The binder covers a mostly helical surface of a Cro/C1-type HTH DNA-binding domain protein, where leucine and valine side chains lie among charged and polar ones. That binder is a nanobody, with three binding loops (CDR1, CDR2 and CDR3) on a supporting framework.

Target sequence: MKISKQNSNEAIPTFKYLLKTKQEETGISCEQIAKLTGIPYSTVGRIRYNSIKSIKLEHVVKIAKVLDIDLNELKGE

Starting nanobody: QVQLVETGGGLVQAGGSLRLSCAASGNTSSIALMGWFRQAPGKQRELVAAISRDGNTAYADSVKGRFTISRDNTKGSVYLQMNSLKPEDTAVYYCAALGRDSRGRSTKYWGRGTQVTVSS

Folding the sequences together gives this model.
């Protein structure tokens, strides 16, 4: 299962913003996130910096668990 | 509510070793990530090492191969084994945790810090 523009137009931009904010608050790099989550470094980098159409829900959950991101903020309205 | 207490700092010769301990108390089940930061005088606080609830670890490049973070989930304690210490490792070391406050909001908890001084 993935989050995508078809599921919610705002979910991916919102998650990218929350990730950016948590990285700024903690100083934790994409490489460190990859090691803490087990997600490949290239994938974390694409989530953070690239315009992407979808993100695996597994990856969203793992990143949110490590960085304590509130996934309720992805529900939109 | 989480309280963090560091121990194990001190003065050591270059090349020596120290083991820092961090005891966590309070609502430790809400902690997602624990780690160590350090701050030298006049410098920004920087991440040294972090450990997830699942036991995955990450390190700053400057300490890889020399420092090891570990966690005792039953005690809620986190440890930093520091080997091959260098004068540039001299700093106040802070235990930190990401967790939730009493209102469920994401918050970062800090210990008061422990001084590590490495003499040449």
């Amino acid at each position: 299962m993935k989050i995508s523009k078809q599921n919610s137009n705002e979910a991916i931009p919102t998650f990218k913003y929350l990730l950016k904010t948590k990285q700024e608050e903690t100083g934790i790099s994409c490489e460190q996130i990859a090691k803490l989550t087990g997600i490949p470094y290239s994938t974390v980098g694409r989530i953070r910096y690239n315009s992407i159409k979808s993100i695996k829900l597994e990856h969203v959950v793992k990143i949110a668990k490590v960085l304590d991101i509130d996934l309720n903020e992805l529900k939109g309205e | 509510q989480v309280q963090l207490v560091e121990t194990g700092g001190g003065l050591v010769q270059a090349g020596g070793s120290l083991r820092l301990s961090c005891a966590a108390s309070g609502n430790t089940s809400s902690i997602a990530l624990m780690g160590w930061f350090r701050q030298a005088p006049g410098k920004q606080r920087e991440l040294v090492a972090a450990i997830s609830r699942d036991g995955n670890t990450a390190y700053a490049d400057s300490v890889k191969g020399r420092f090891t973070i570990s966690r005792d989930n039953t005690k809620g304690s986190v440890y930093l084994q520091m080997n091959s210490l260098k004068p540039e490792d001299t700093a106040v070391y802070y235990c930190a945790a990401l967790g939730r406050d009493s209102r469920g909001r994401s918050t970062k908890y800090w210990g008061r810090g422990t001084q590590v001084t490495v003499s040449s």

Every structure here is predicted, and every verdict on binding comes from scoring a modelled interface rather than from measurement. Residues are numbered sequentially along each chain, not by an antibody scheme. Each candidate makes one replacement in the parent sequence, meaning the best nanobody so far.

## Candidate 1

Q: What does G99→R do in CDR3?

A: Predicted affinity falls sharply. Glycine only grazes target D68, and with arginine the nanobody cannot be placed reliably. A nearby opposite charge is evidently not enough; the loop may need glycine's small size or backbone freedom.

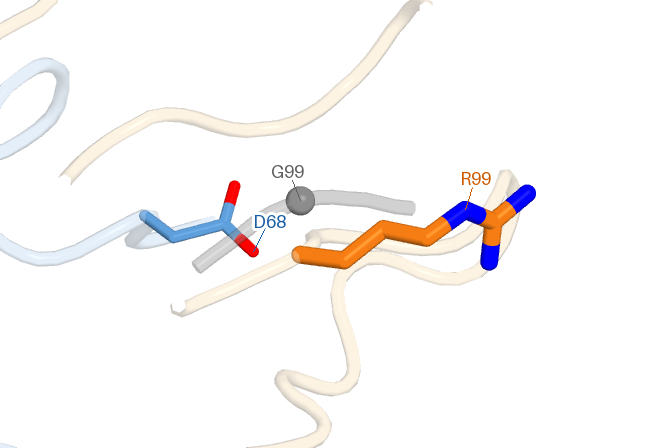
G99→R near target D68, with the old residue in gray, the new in orange and target residues in blue. Here and below, any dashes link polar atoms that lie close in one sampled model; the text goes by what most predictions agree on, which may be fewer bonds.

## Candidate 2

Q: How does A58→G fare in CDR2?

A: It is inferior by the score. Alanine rests against target Q32 and L36, while the glycine version has no dependable binding geometry. Losing the methyl group may remove useful packing or loosen the backbone.

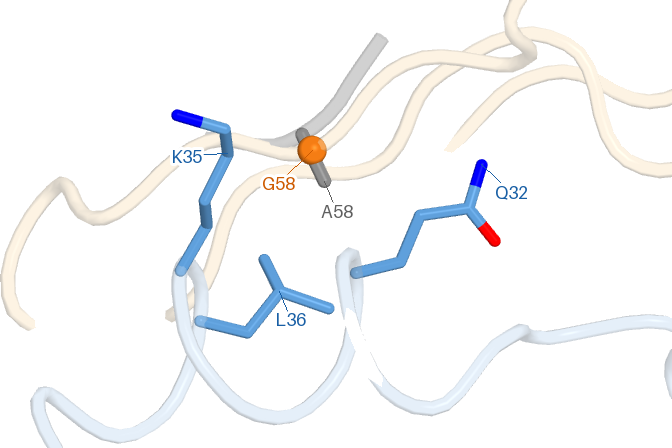
A58→G with target Q32, K35 and L36.

## Candidate 3

Q: What follows from R100→Q in CDR3?

A: Predicted affinity falls. Arginine forms a salt bridge with target D68, which neutral glutamine cannot reproduce. That loss is a plausible cause, though the new complex is too uncertain to inspect.

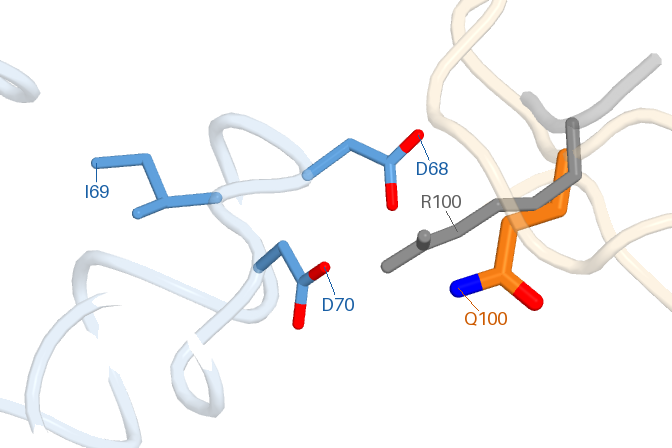
R100→Q laid onto the parent's pose, with target D68, I69 and D70.

## Candidate 4

Q: How does an aromatic replacement in CDR3, G99→F, compare?

A: This candidate is inferior by the score. Glycine's marginal contact with target D68 gives way to an unsettled model, again suggesting that the loop has trouble accepting a side chain here.

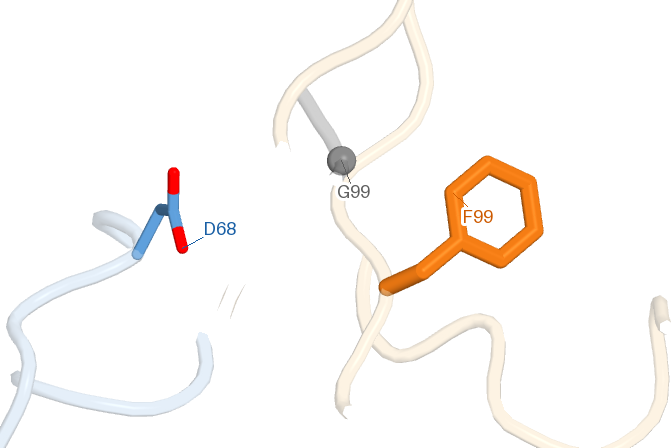
G99→F beside target D68.

## Candidate 5

Q: What happens with T57→L in CDR2?

A: Predicted affinity drops. Threonine merely brushes target K35 and L36, and leucine yields no trustworthy arrangement. A longer, nonpolar side chain may fit this edge of the interface poorly.

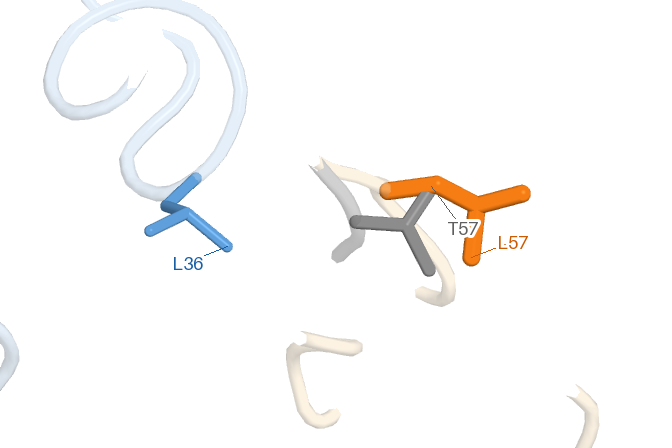
T57→L beside target L36.

## Candidate 6

Q: And T57→W at the same position?

A: By the score, it is inferior to the parent sequence. Threonine's light touch on target K35 and L36 is exchanged for an uncertain complex. As with leucine, added bulk or the missing hydroxyl could be responsible.

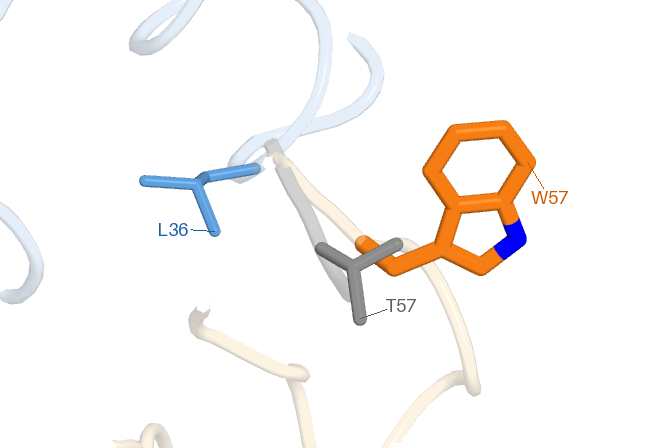
T57→W beside target L36.

## Candidate 7

Q: Where does T57→S leave the design?

A: Predicted affinity rises, and S57 joins the parent sequence. Serine skims target K35 and L36 just as threonine does, so contacts do not explain the gain. Taken with leucine and tryptophan, it suggests that this CDR2 position prefers something small and polar.

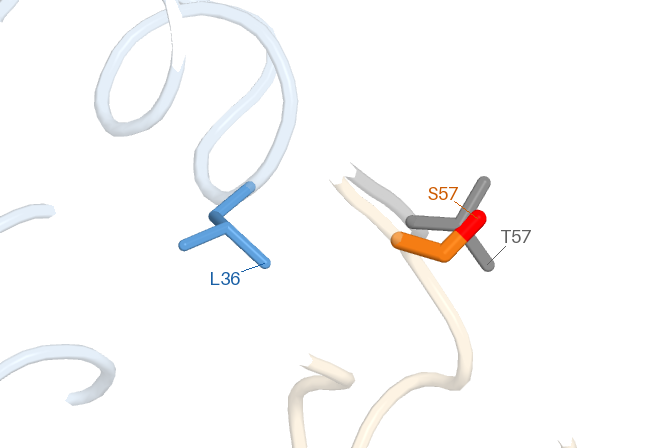
T57→S beside target L36.

## Candidate 8

Q: What is the effect of D54→E in CDR2?

A: Predicted affinity declines. Aspartate makes a salt bridge with target K65, but glutamate hardly meets that lysine. Binder S106 also loses a hydrogen bond to target D68. With charge unchanged, the extra methylene probably puts the carboxylate out of position.

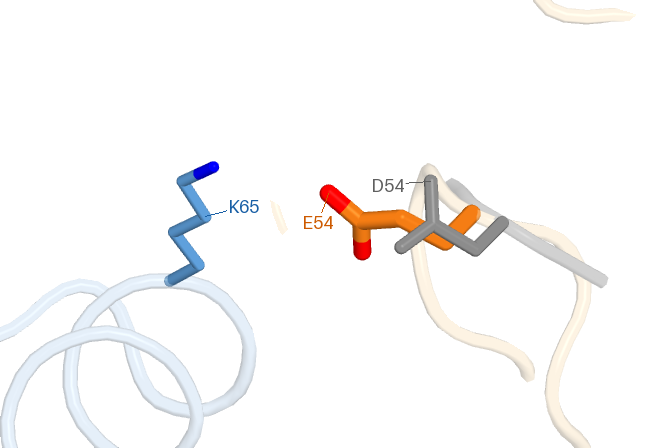
D54→E with target K65.

## Candidate 9

Q: Does T28→I in the binder's CDR1 change anything?

A: The candidate is superior by the score and becomes the parent sequence. Neither threonine nor isoleucine keeps a consistent contact with the target, leaving the gain unexplained. An indirect effect on loop shape is one possibility.

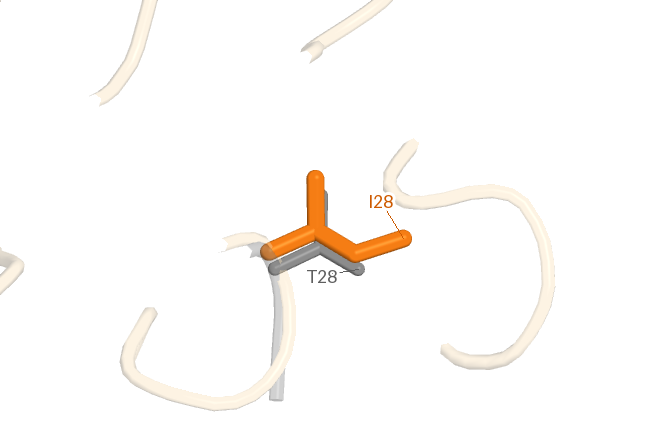
Binder T28→I, with no target residue close enough to draw.

## Candidate 10

Q: What comes of L33→H in CDR1?

A: Predicted affinity falls steeply. Leucine nestles against target I28, L36 and V66, whereas the histidine version finds no reliable placement. A polar ring is probably a poor partner for this hydrophobic patch, which offers little to satisfy its hydrogen-bonding groups.

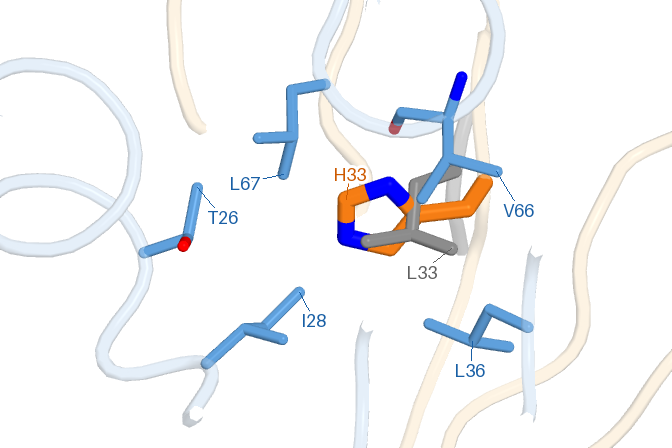
L33→H among target T26, I28, L36, V66 and L67.

## Candidate 11

Q: How does CDR2 take N56→D?

A: The result is inferior by the score. Both residues lie against target L36, but only asparagine hydrogen-bonds to its backbone. The amide can donate a hydrogen bond and a carboxylate cannot, which likely accounts for the difference.

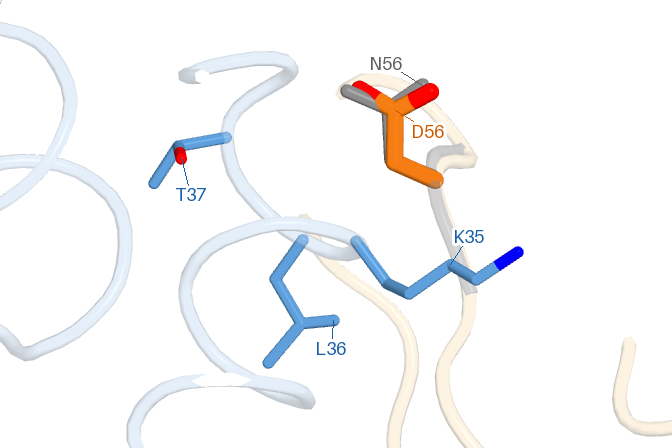
N56→D with target K35, L36 and T37.

## Candidate 12

Q: What about N56→Q?

A: Predicted affinity falls. Glutamine keeps the packing against target L36 but loses the backbone hydrogen bond. Together with aspartate, it suggests that this site needs both a donor group and asparagine's particular reach.

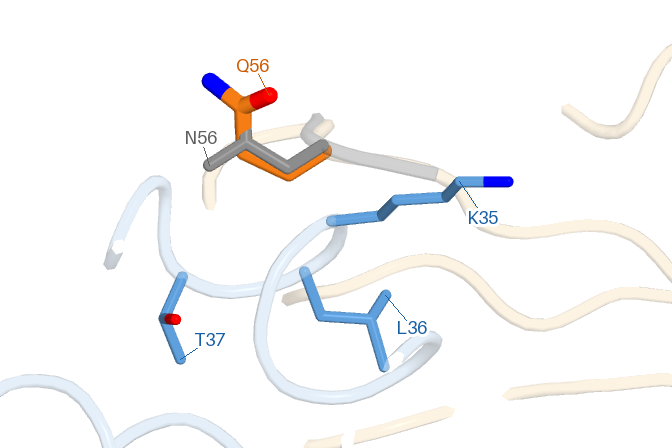
N56→Q with target K35, L36 and T37.

## Candidate 13

Q: How does A32→P in CDR1 turn out?

A: It is far inferior by the score. Alanine sits against target D68; with proline, the docking becomes uncertain. Proline restricts the backbone and removes its amide hydrogen, which may distort the loop next to binder L33.

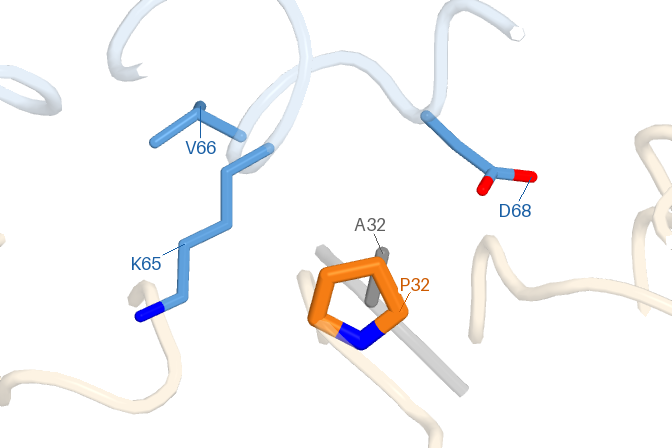
A32→P near target K65, V66 and D68.

## Candidate 14

Q: What does S106→N do in CDR3?

A: Predicted affinity falls a long way. Serine hydrogen-bonds to target K22 and D68, including the backbone of D68. Asparagine gives no dependable complex, perhaps because its larger amide cannot fit a network arranged around a small hydroxyl.

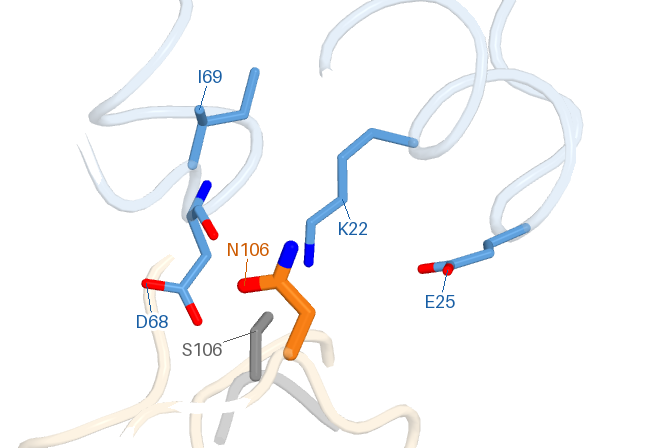
S106→N laid onto the parent's pose, with target K22, E25, D68 and I69.

## Candidate 15

Q: How does a neutral, polar replacement in CDR3, G99→N, perform?

A: The score marks it as far inferior. Glycine's faint contact with target D68 is succeeded by an unreliable model. Charged, aromatic and polar replacements all lose, and the losses do not track size, so glycine's backbone freedom may be what matters.

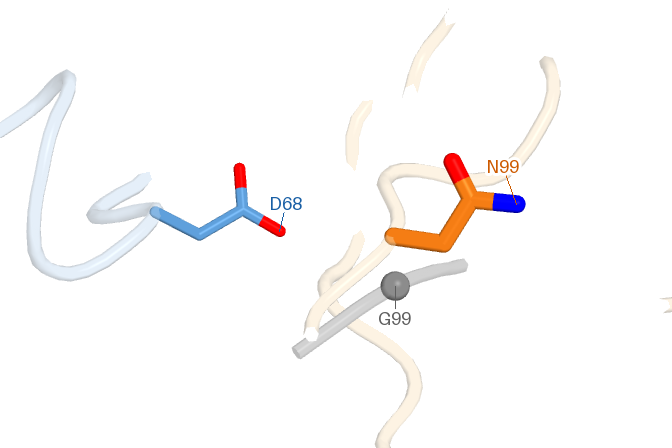
G99→N beside target D68.

## Candidate 16

Q: What results from A58→S in CDR2?

A: A large fall in predicted affinity. Serine meets target Q32 and L36 as alanine does, so the contacts offer no explanation. Burying a hydroxyl may be costly; alongside the glycine result, this points to a preference for a plain methyl group.

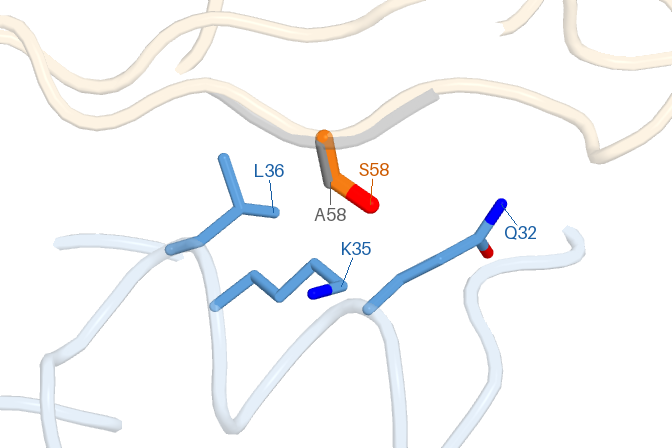
A58→S with target Q32, K35 and L36.

## Candidate 17

Q: How does K108→L fare in CDR3?

A: Predicted affinity rises, and the replacement is kept. Lysine hydrogen-bonds to the backbone of target E25, while leucine leans against that residue instead. Glutamate has a hydrocarbon stretch, and packing there may be worth more than a hydrogen bond from a flexible, strongly hydrated lysine.

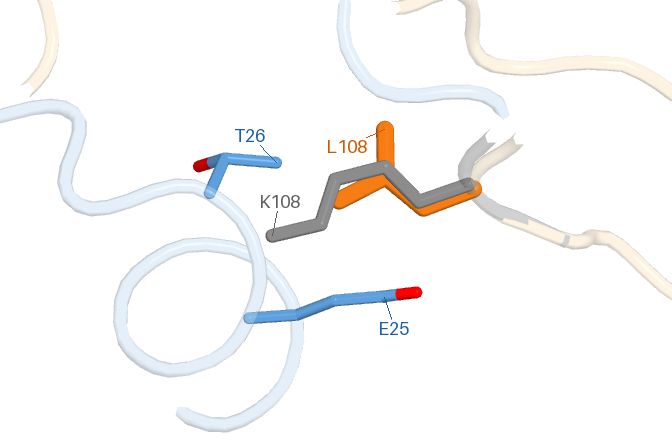
K108→L with target E25 and T26.

## What the predictions favor

The best design overall carries T28→I, T57→S and K108→L. It is far superior to the starting nanobody by the score, and its interface is predicted with confidence.

Final nanobody: QVQLVETGGGLVQAGGSLRLSCAASGNISSIALMGWFRQAPGKQRELVAAISRDGNSAYADSVKGRFTISRDNTKGSVYLQMNSLKPEDTAVYYCAALGRDSRGRSTLYWGRGTQVTVSS

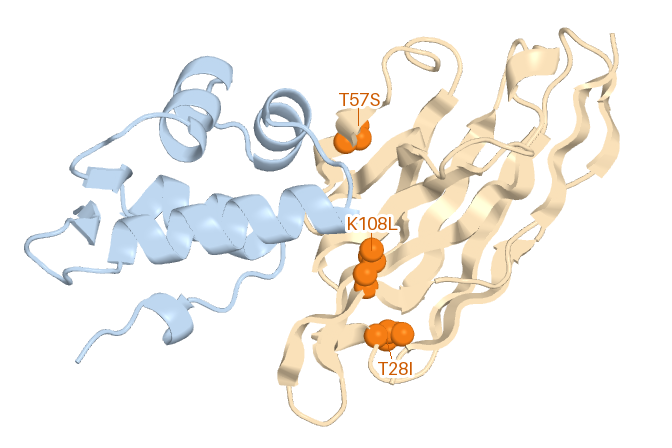
The final complex, with the target in pale blue, the binder in pale orange and the side chains from T28→I, T57→S and K108→L as orange spheres.

The predictions favor nonpolar cover for the target's hydrophobic patch. Binder L33 meets target L36 and V66, binder A50 and A58 also press against target L36, and binder L98 reaches target T26, L67 and D68. Of these binder positions, only 33 and 58 are probed, and they favor leucine and alanine respectively.

Around that patch, the models favor polar side chains of matching charge and length. Binder D54 pairs with target K65, and binder R100 with target D68. Binder N56 hydrogen-bonds to the backbone of target L36, while the hydroxyl of binder S106 links target K22 and D68.

The predicted gains come from the binder's margins: a small, polar serine at 57, leucine at 108 against target E25, and isoleucine at 28, away from steady contact. The computed results argue against giving binder G99 a side chain, placing proline at 32, adding bulk at 57, or adding polarity at 33 or 58. They also discourage trimming 58 to glycine, neutralizing 100, and even conservative-looking replacements at 54, 56 and 106.